The target is a DUF6457 domain-containing protein from Actinomycetes.

Target sequence: MVLDDWIEALRAELGAELGPDVDVDIRALLDVARVAAHSVDRPAAPLTTFLIGYAAGRAGGGDVHELCRRVTALAESWPPEPR

Starting minibinder sequence: YSSEEQGAIIAIVIFLSTYAINQAELKIKNLGGKERKRAKKTLKKAKKLFKQAMKDYDEWADAEEARAAAQ

Modelled complex:
Amino acid sequence: MVLDDWIEALRAELGAELGPDVDVDIRALLDVARVAAHSVDRPAAPLTTFLIGYAAGRAGGGDVHELCRRVTALAESWPPEPR
Amino acid sequence: YSSEEQGAIIAIVIFLSTYAINQAELKIKNLGGKERKRAKKTLKKAKKLFKQAMKDYDEWADAEEARAAAQ
């Protein structure tokens, strides 16, 4: 698939800085982007992916799957319901 | 293929480049020698990819917004 080849090229280009700690689950990333687009706004998809990459990079990886699950759950409970 | 798949391609680049920028910056701050030099090279590449992906995102998002408004 084009995305799998693209990710391999990015891993080769960005090498040790991505390392084994980054786990690119294409399905998880597409799912969080899709939920953000539907629950928040269509442009939210790449902004959500940006923030996940930023947070995971600061933490040194290791929990990208957990970040995706947390953000998906937040997006699924969006928008604010009555208080 | 689709507009959503194009958006996903851009999002993946943004995710990976941002991840790599942060890791490279940490290595540059904390390491020396060959590791620092390699991290500086990666930082340049990742920033270039990020900058292009943010341009692509802006164009993609504007096009999607315009299409939605035309309905």

Every structure and binding outcome here is computed, not measured.

## Candidate 1

The starting binder has no reliable pose on the target, so its contacts are unknown. How does it fare with Tyr19Asn+Lys45Tyr, in helices 1 and 2 respectively?

Predicted binding is impaired, and the start remains the parent. The variant also lacks a reliable pose, so contacts offer no explanation.

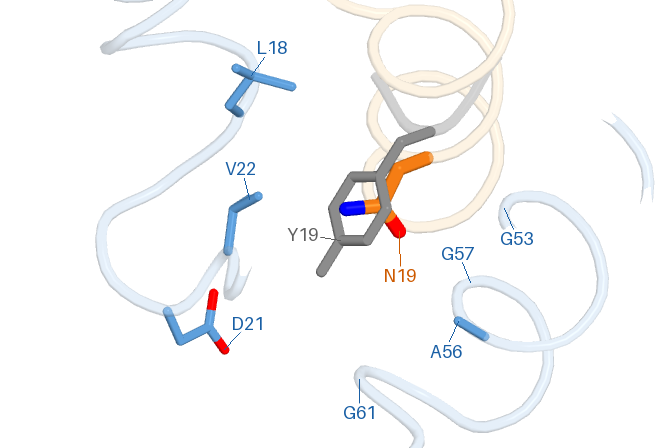
Tyr19Asn, with the old side chain gray, the new one orange, and target residues including Leu18, Val22 and Gly53 blue. Here and below, any dashes link polar atoms that lie close in one sampled model; the text counts only contacts that most of the models share.

## Candidate 2

What's the likely effect of Thr42Val, which swaps a hydroxyl for a methyl in helix 2?

A loss in binding is predicted. Neither design docks convincingly, leaving the cause open.

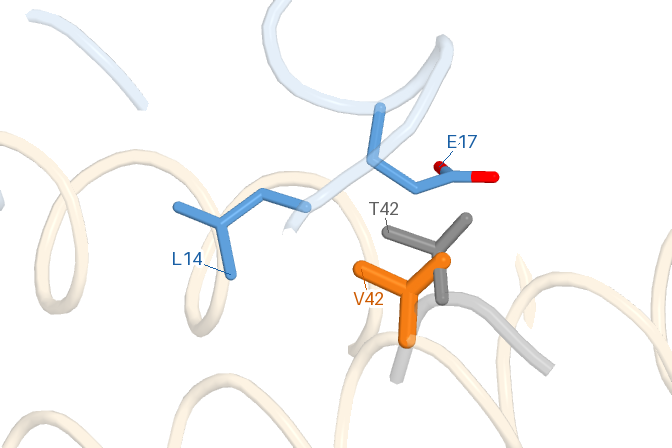
Thr42Val with target Leu14 and Glu17.

## Candidate 3

Does Tyr19Asn alone improve the fit to the target?

No, modelled binding worsens. The aromatic ring may matter, or asparagine may weaken the helix, but there is no dependable pose to check.

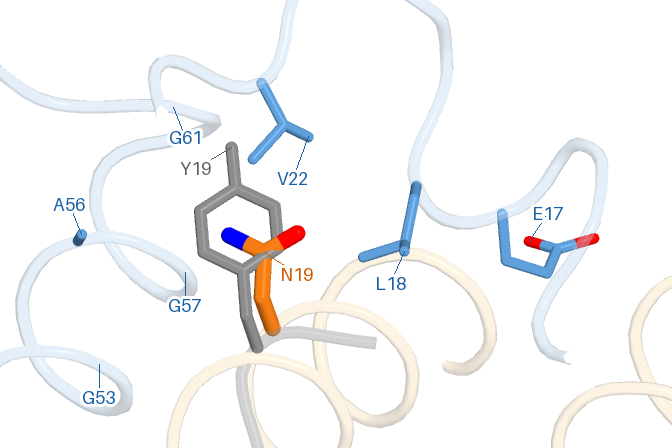
Tyr19Asn with target Leu18, Val22, Gly53 and Gly61.

## Candidate 4

If we make Leu16Glu+Gln23Asn in helix 1, do we lose affinity?

Yes, predicted affinity falls, and the pose stays uncertain. Either the new charge or the shorter amide could be responsible.

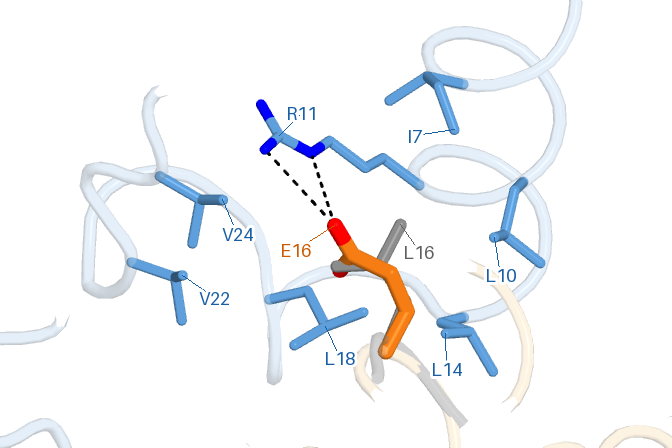
Leu16Glu with target Ile7, Leu10, Leu18 and Val24.

## Candidate 5

Binder Asn22, in helix 1, has no contacts we can assign. Would Asn22Ala loosen the binder's grip?

No, its predicted grip tightens, and this becomes the parent. A credible pose emerges, with the alanine against target Tyr54, Gly57 and Arg58. A small, helix-friendly side chain probably suits this close approach.

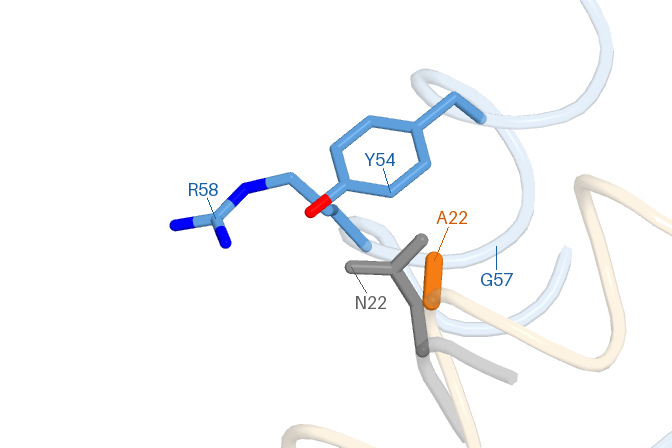
Asn22Ala with target Tyr54, Gly57 and Arg58.

## Candidate 6

One turn earlier, binder Thr18 rests on target Phe50 and Tyr54 and hydrogen-bonds to their backbone. What's the verdict on Thr18Gly?

Favorable: predicted binding is far stronger, and the mutation joins the parent. Glycine only grazes target Phe50, Gly53 and Tyr54, but contacts appear elsewhere. Binder Ile12 meets target Val24, binder Val13 meets target Leu10, and the backbone of binder Ile9 hydrogen-bonds to target Trp6. Removing the side chain seemingly lets the whole helix settle closer.

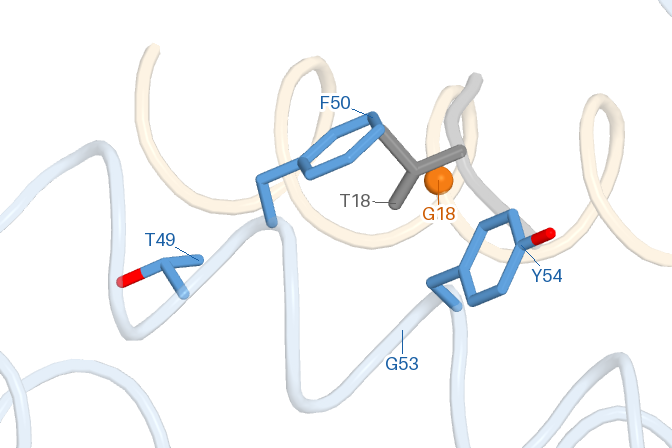
Thr18Gly with target Phe50, Gly53 and Tyr54.

## Candidate 7

Binder Ser17 brushes target Phe50, while binder Thr42 lies against target Leu14 and Glu17, hydrogen-bonding to the latter. How does binding respond to Ser17Pro+Thr42Ile?

It is predicted to suffer badly. The proline skims target Leu14, and the isoleucine touches target Glu17 without the hydrogen bond. Binder Ala11 gains contacts, but binder Ala8 and Ile9 lose target Leu30 and Trp6, respectively. Proline may distort helix 1, and the missing hydroxyl may also count, as Thr42Val suggests.

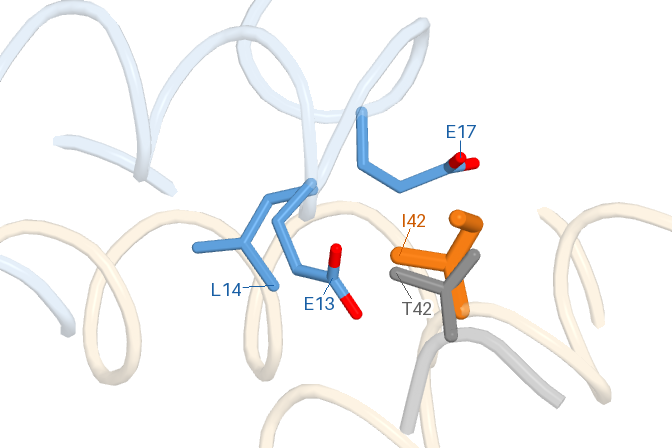
Thr42Ile with target Glu13, Leu14 and Glu17.

## Candidate 8

Binder Ala20 touches target Leu14, and binder Ala22 touches target Tyr54, Gly57 and Arg58. What should we expect from Ala20Gly+Ala22Asp?

A large loss in predicted binding, with no reliable pose left. Glycine may loosen the helix, while aspartate, like the original asparagine, may be too large and polar for its site.

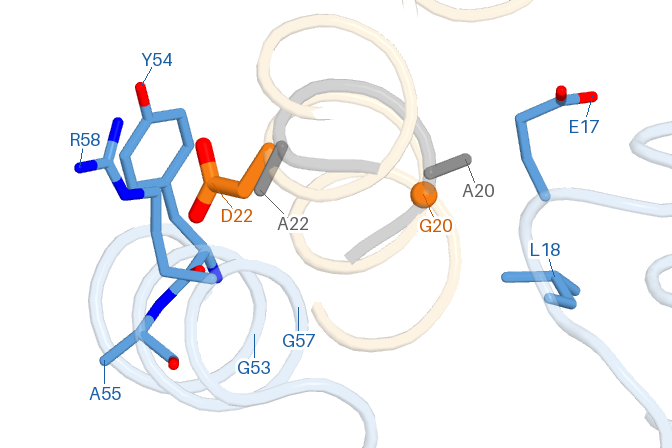
Ala20Gly+Ala22Asp laid onto the parent's pose, with target Leu18, Tyr54, Gly57 and Arg58.

## Candidate 9

Binder Ala11 just reaches target Leu30 and Thr49, and binder Val13 sits against target Trp6 and Leu10. Does Ala11Ile+Val13Thr improve complementarity?

Yes, computed binding improves, and both mutations enter the parent. The isoleucine nestles against target Leu30, Ala33 and Thr49, and the threonine hydrogen-bonds to target Trp6, which loses its bond to binder Ile9. Binder Leu16 also gains target Ile7, and binder Ala20 gains target Leu18. Fuller packing and the new bond could each help, but their effects cannot be separated.

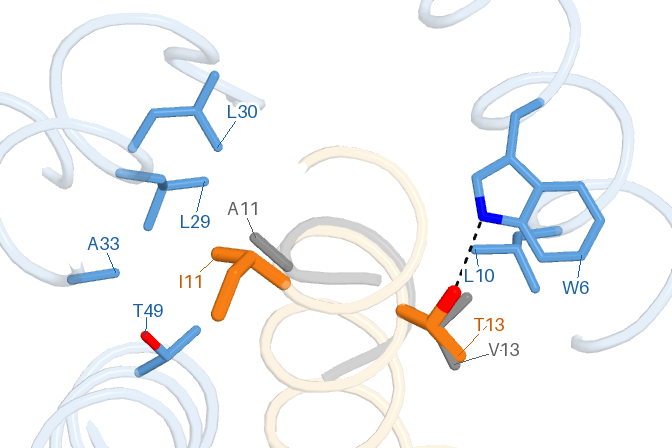
Ala11Ile+Val13Thr with target Trp6, Leu30, Ala33 and Thr49.

## Candidate 10

Binder Phe15 fills a pocket of target Val22, Val24, Leu29, Ile52, Gly53 and Val64. Does Phe15Arg cost us affinity?

Yes, predicted affinity falls sharply. Arginine hydrogen-bonds to the backbone of target Asp23 but gives up target Val22, Val24 and Ile52. Binder Tyr19 also loses its bond to the backbone of target Gly61. A charged group probably cannot replace the ring in so greasy a pocket.

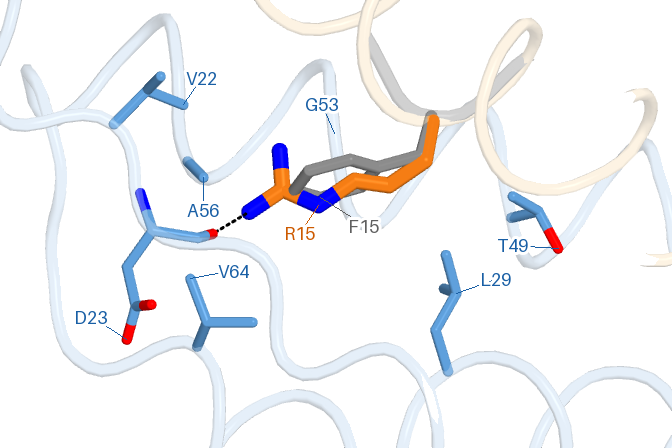
Phe15Arg with target Asp23, Leu29, Thr49 and Val64.

## Candidate 11

Binder Ile21 leans on target Phe50 and Tyr54. Would an Ile21Thr variant lose its grip?

No, its modelled grip stays about the same, and the parent is retained. Threonine reaches both aromatic residues, suggesting that a smaller branched side chain suffices.

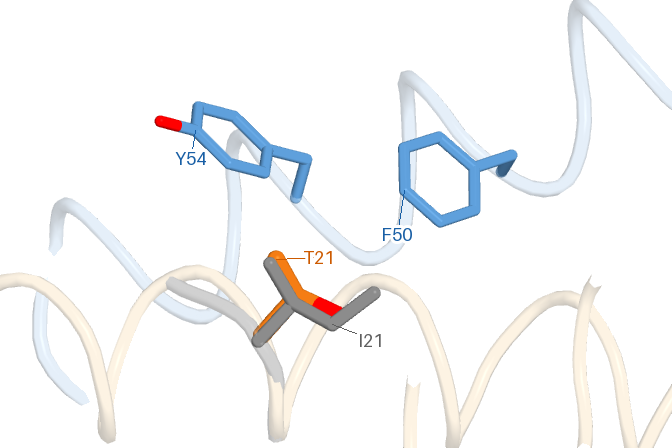
Ile21Thr with target Phe50 and Tyr54.

## Candidate 12

Binder Ile12 presses against target Ile7, Val24 and Ile26. What's the binding verdict on Ile12Asn?

Unfavorable: predicted binding is much weaker. Asparagine only skims those residues and target Leu29, while binder Leu16 loses target Ile7 and binder Ala20 loses target Leu18. The polar amide seems a poor match for this hydrophobic patch.

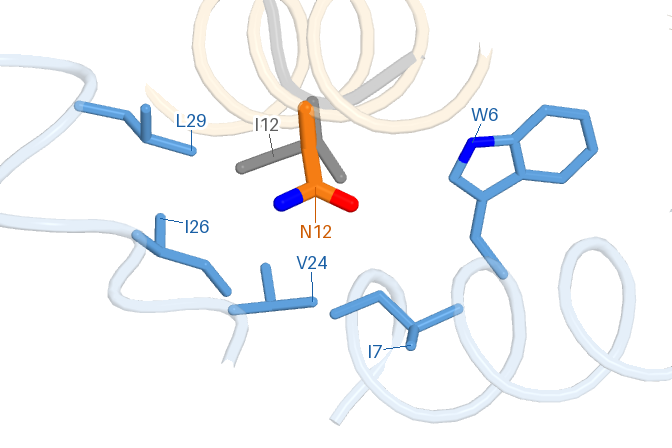
Ile12Asn with target Ile7, Val24, Ile26 and Leu29.

## Candidate 13

Binder Leu16 contacts target Ile7, Leu10, Leu18, Val22 and Val24. How would you characterize the outcome of Leu16Ile?

Predicted binding is essentially unchanged, so the parent stays. Isoleucine keeps all those partners except target Val22. Binder Ala20 loses packing while binder Ile9 and Ile12 gain some, perhaps balancing out.

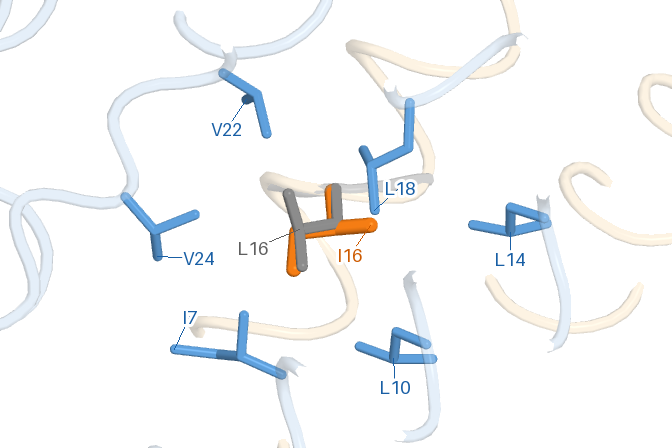
Leu16Ile with target Ile7, Leu10, Leu18 and Val24.

## Candidate 14

Binder Arg36, in helix 2, makes no lasting target contact. What is Arg36Lys likely to do?

No real change in binding is predicted, and the parent stands. Lysine keeps the charge and likewise stays off the target, which probably explains the tolerance.

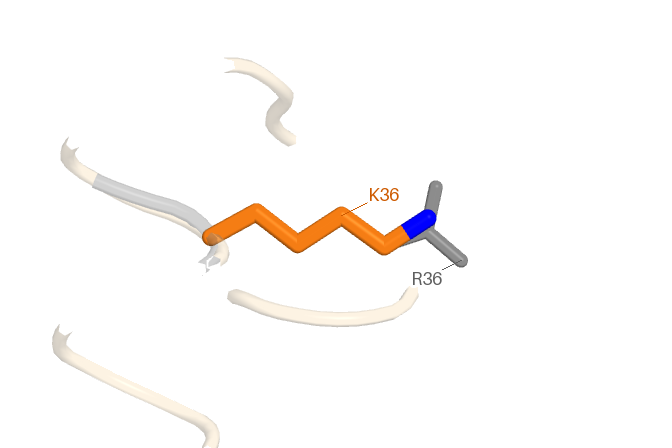
Arg36Lys, with no target residue close enough to draw.

## Candidate 15

Binder Ala63, later in helix 2, also lacks a steady target partner. Does Ala63Glu improve the interface?

No, computed binding is about the same, and the mutation is not kept. Glutamate finds no partner either, so its charge presumably matters little.

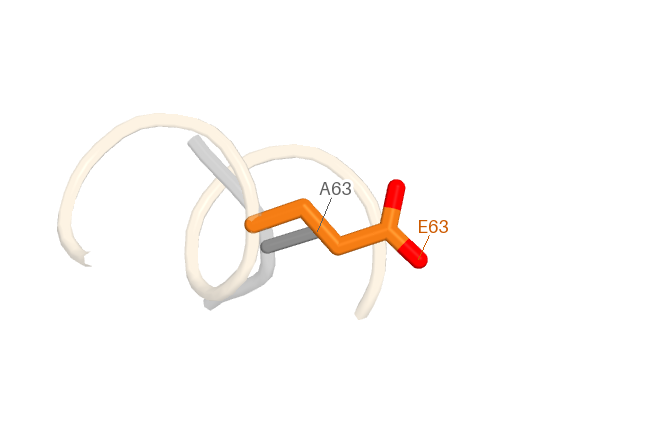
Ala63Glu, with no target residue near enough to show.

## Candidate 16

Binder Phe15 occupies its hydrophobic pocket, while binder Gln23 touches target Glu17 and Gly57, hydrogen-bonding to the latter's backbone. If we make Phe15Lys+Gln23Arg, do we lose affinity?

Yes, expected affinity drops steeply. Arginine preserves the glutamine's contacts. Lysine bonds to the backbone of target Asp23 but abandons much of the pocket, and binder Tyr19 loses its hydrogen bonds to target Gly53 and Gly61. The resemblance to Phe15Arg suggests that charge in the pocket hurts, though neither mutation is tested alone.

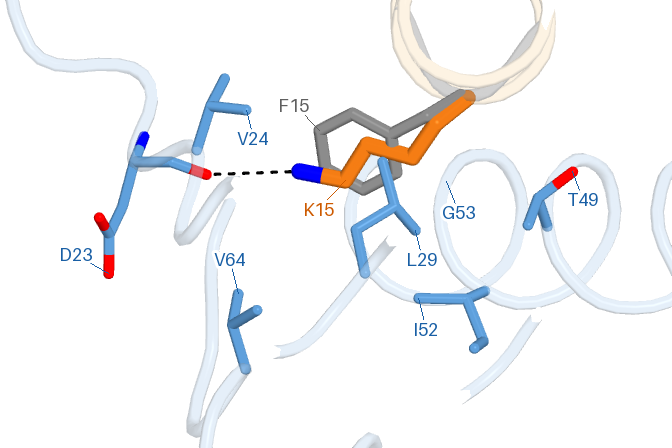
Phe15Lys with target Asp23, Leu29, Thr49 and Gly53.

## Candidate 17

Binder Glu5 grazes target Val2 and Leu3, and binder Ile14 rests on target Pro46, Thr49 and Phe50. Would Glu5Lys+Ile14Lys weaken the binder's hold?

Yes, its predicted hold loosens greatly, despite some added contacts elsewhere. Binder Lys5 grazes the same residues, while binder Lys14 loses target Thr49. Placing charge on a largely nonpolar patch is a plausible cause, but the charge reversal at position 5 may contribute.

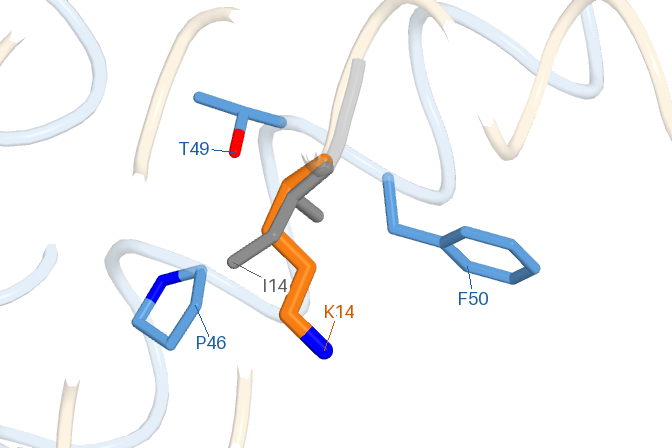
Ile14Lys with target Pro46, Thr49 and Phe50.

## What the target wants

The best design is candidate 9, carrying Ala11Ile+Val13Thr+Thr18Gly+Asn22Ala. It has a confidently modelled interface and is predicted to bind far better than the start.

Final sequence: YSSEEQGAIIIITIFLSGYAIAQAELKIKNLGGKERKRAKKTLKKAKKLFKQAMKDYDEWADAEEARAAAQ

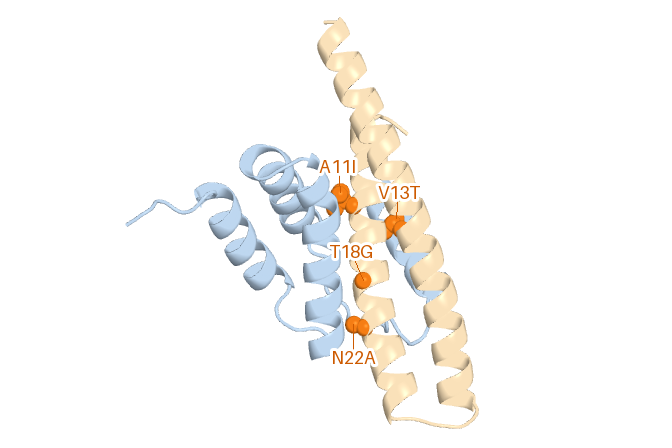
The final complex, with the target pale blue, the binder pale orange, and side chains that differ from the start as orange spheres.

The predictions favor a hydrophobic face on binder helix 1, built from Ile11, Ile12, Ile14, Phe15 and Leu16. Binder Tyr19 extends it, packing around target Gly53 and Gly61 and hydrogen-bonding to their backbone. Where the helix passes target Gly53 through Arg58, small residues do best: glycine at binder position 18 and alanine at 22.

Polar contacts border this core in the model. Binder Thr13 bonds to target Trp6, binder Lys27 and Thr42 engage target Glu17, and binder Asp62 and Glu65 form salt bridges with target Arg42, although no candidate tests the salt bridges.

The predictions tolerate Leu16Ile, Ile21Thr and the mutations away from the interface at binder positions 36 and 63. They argue against charge at 15, asparagine at 12 or 19, and losing the hydroxyl at 42. Paired mutations also caution, less conclusively, against charge at 14, 16 or 22, proline at 17 and glycine at 20.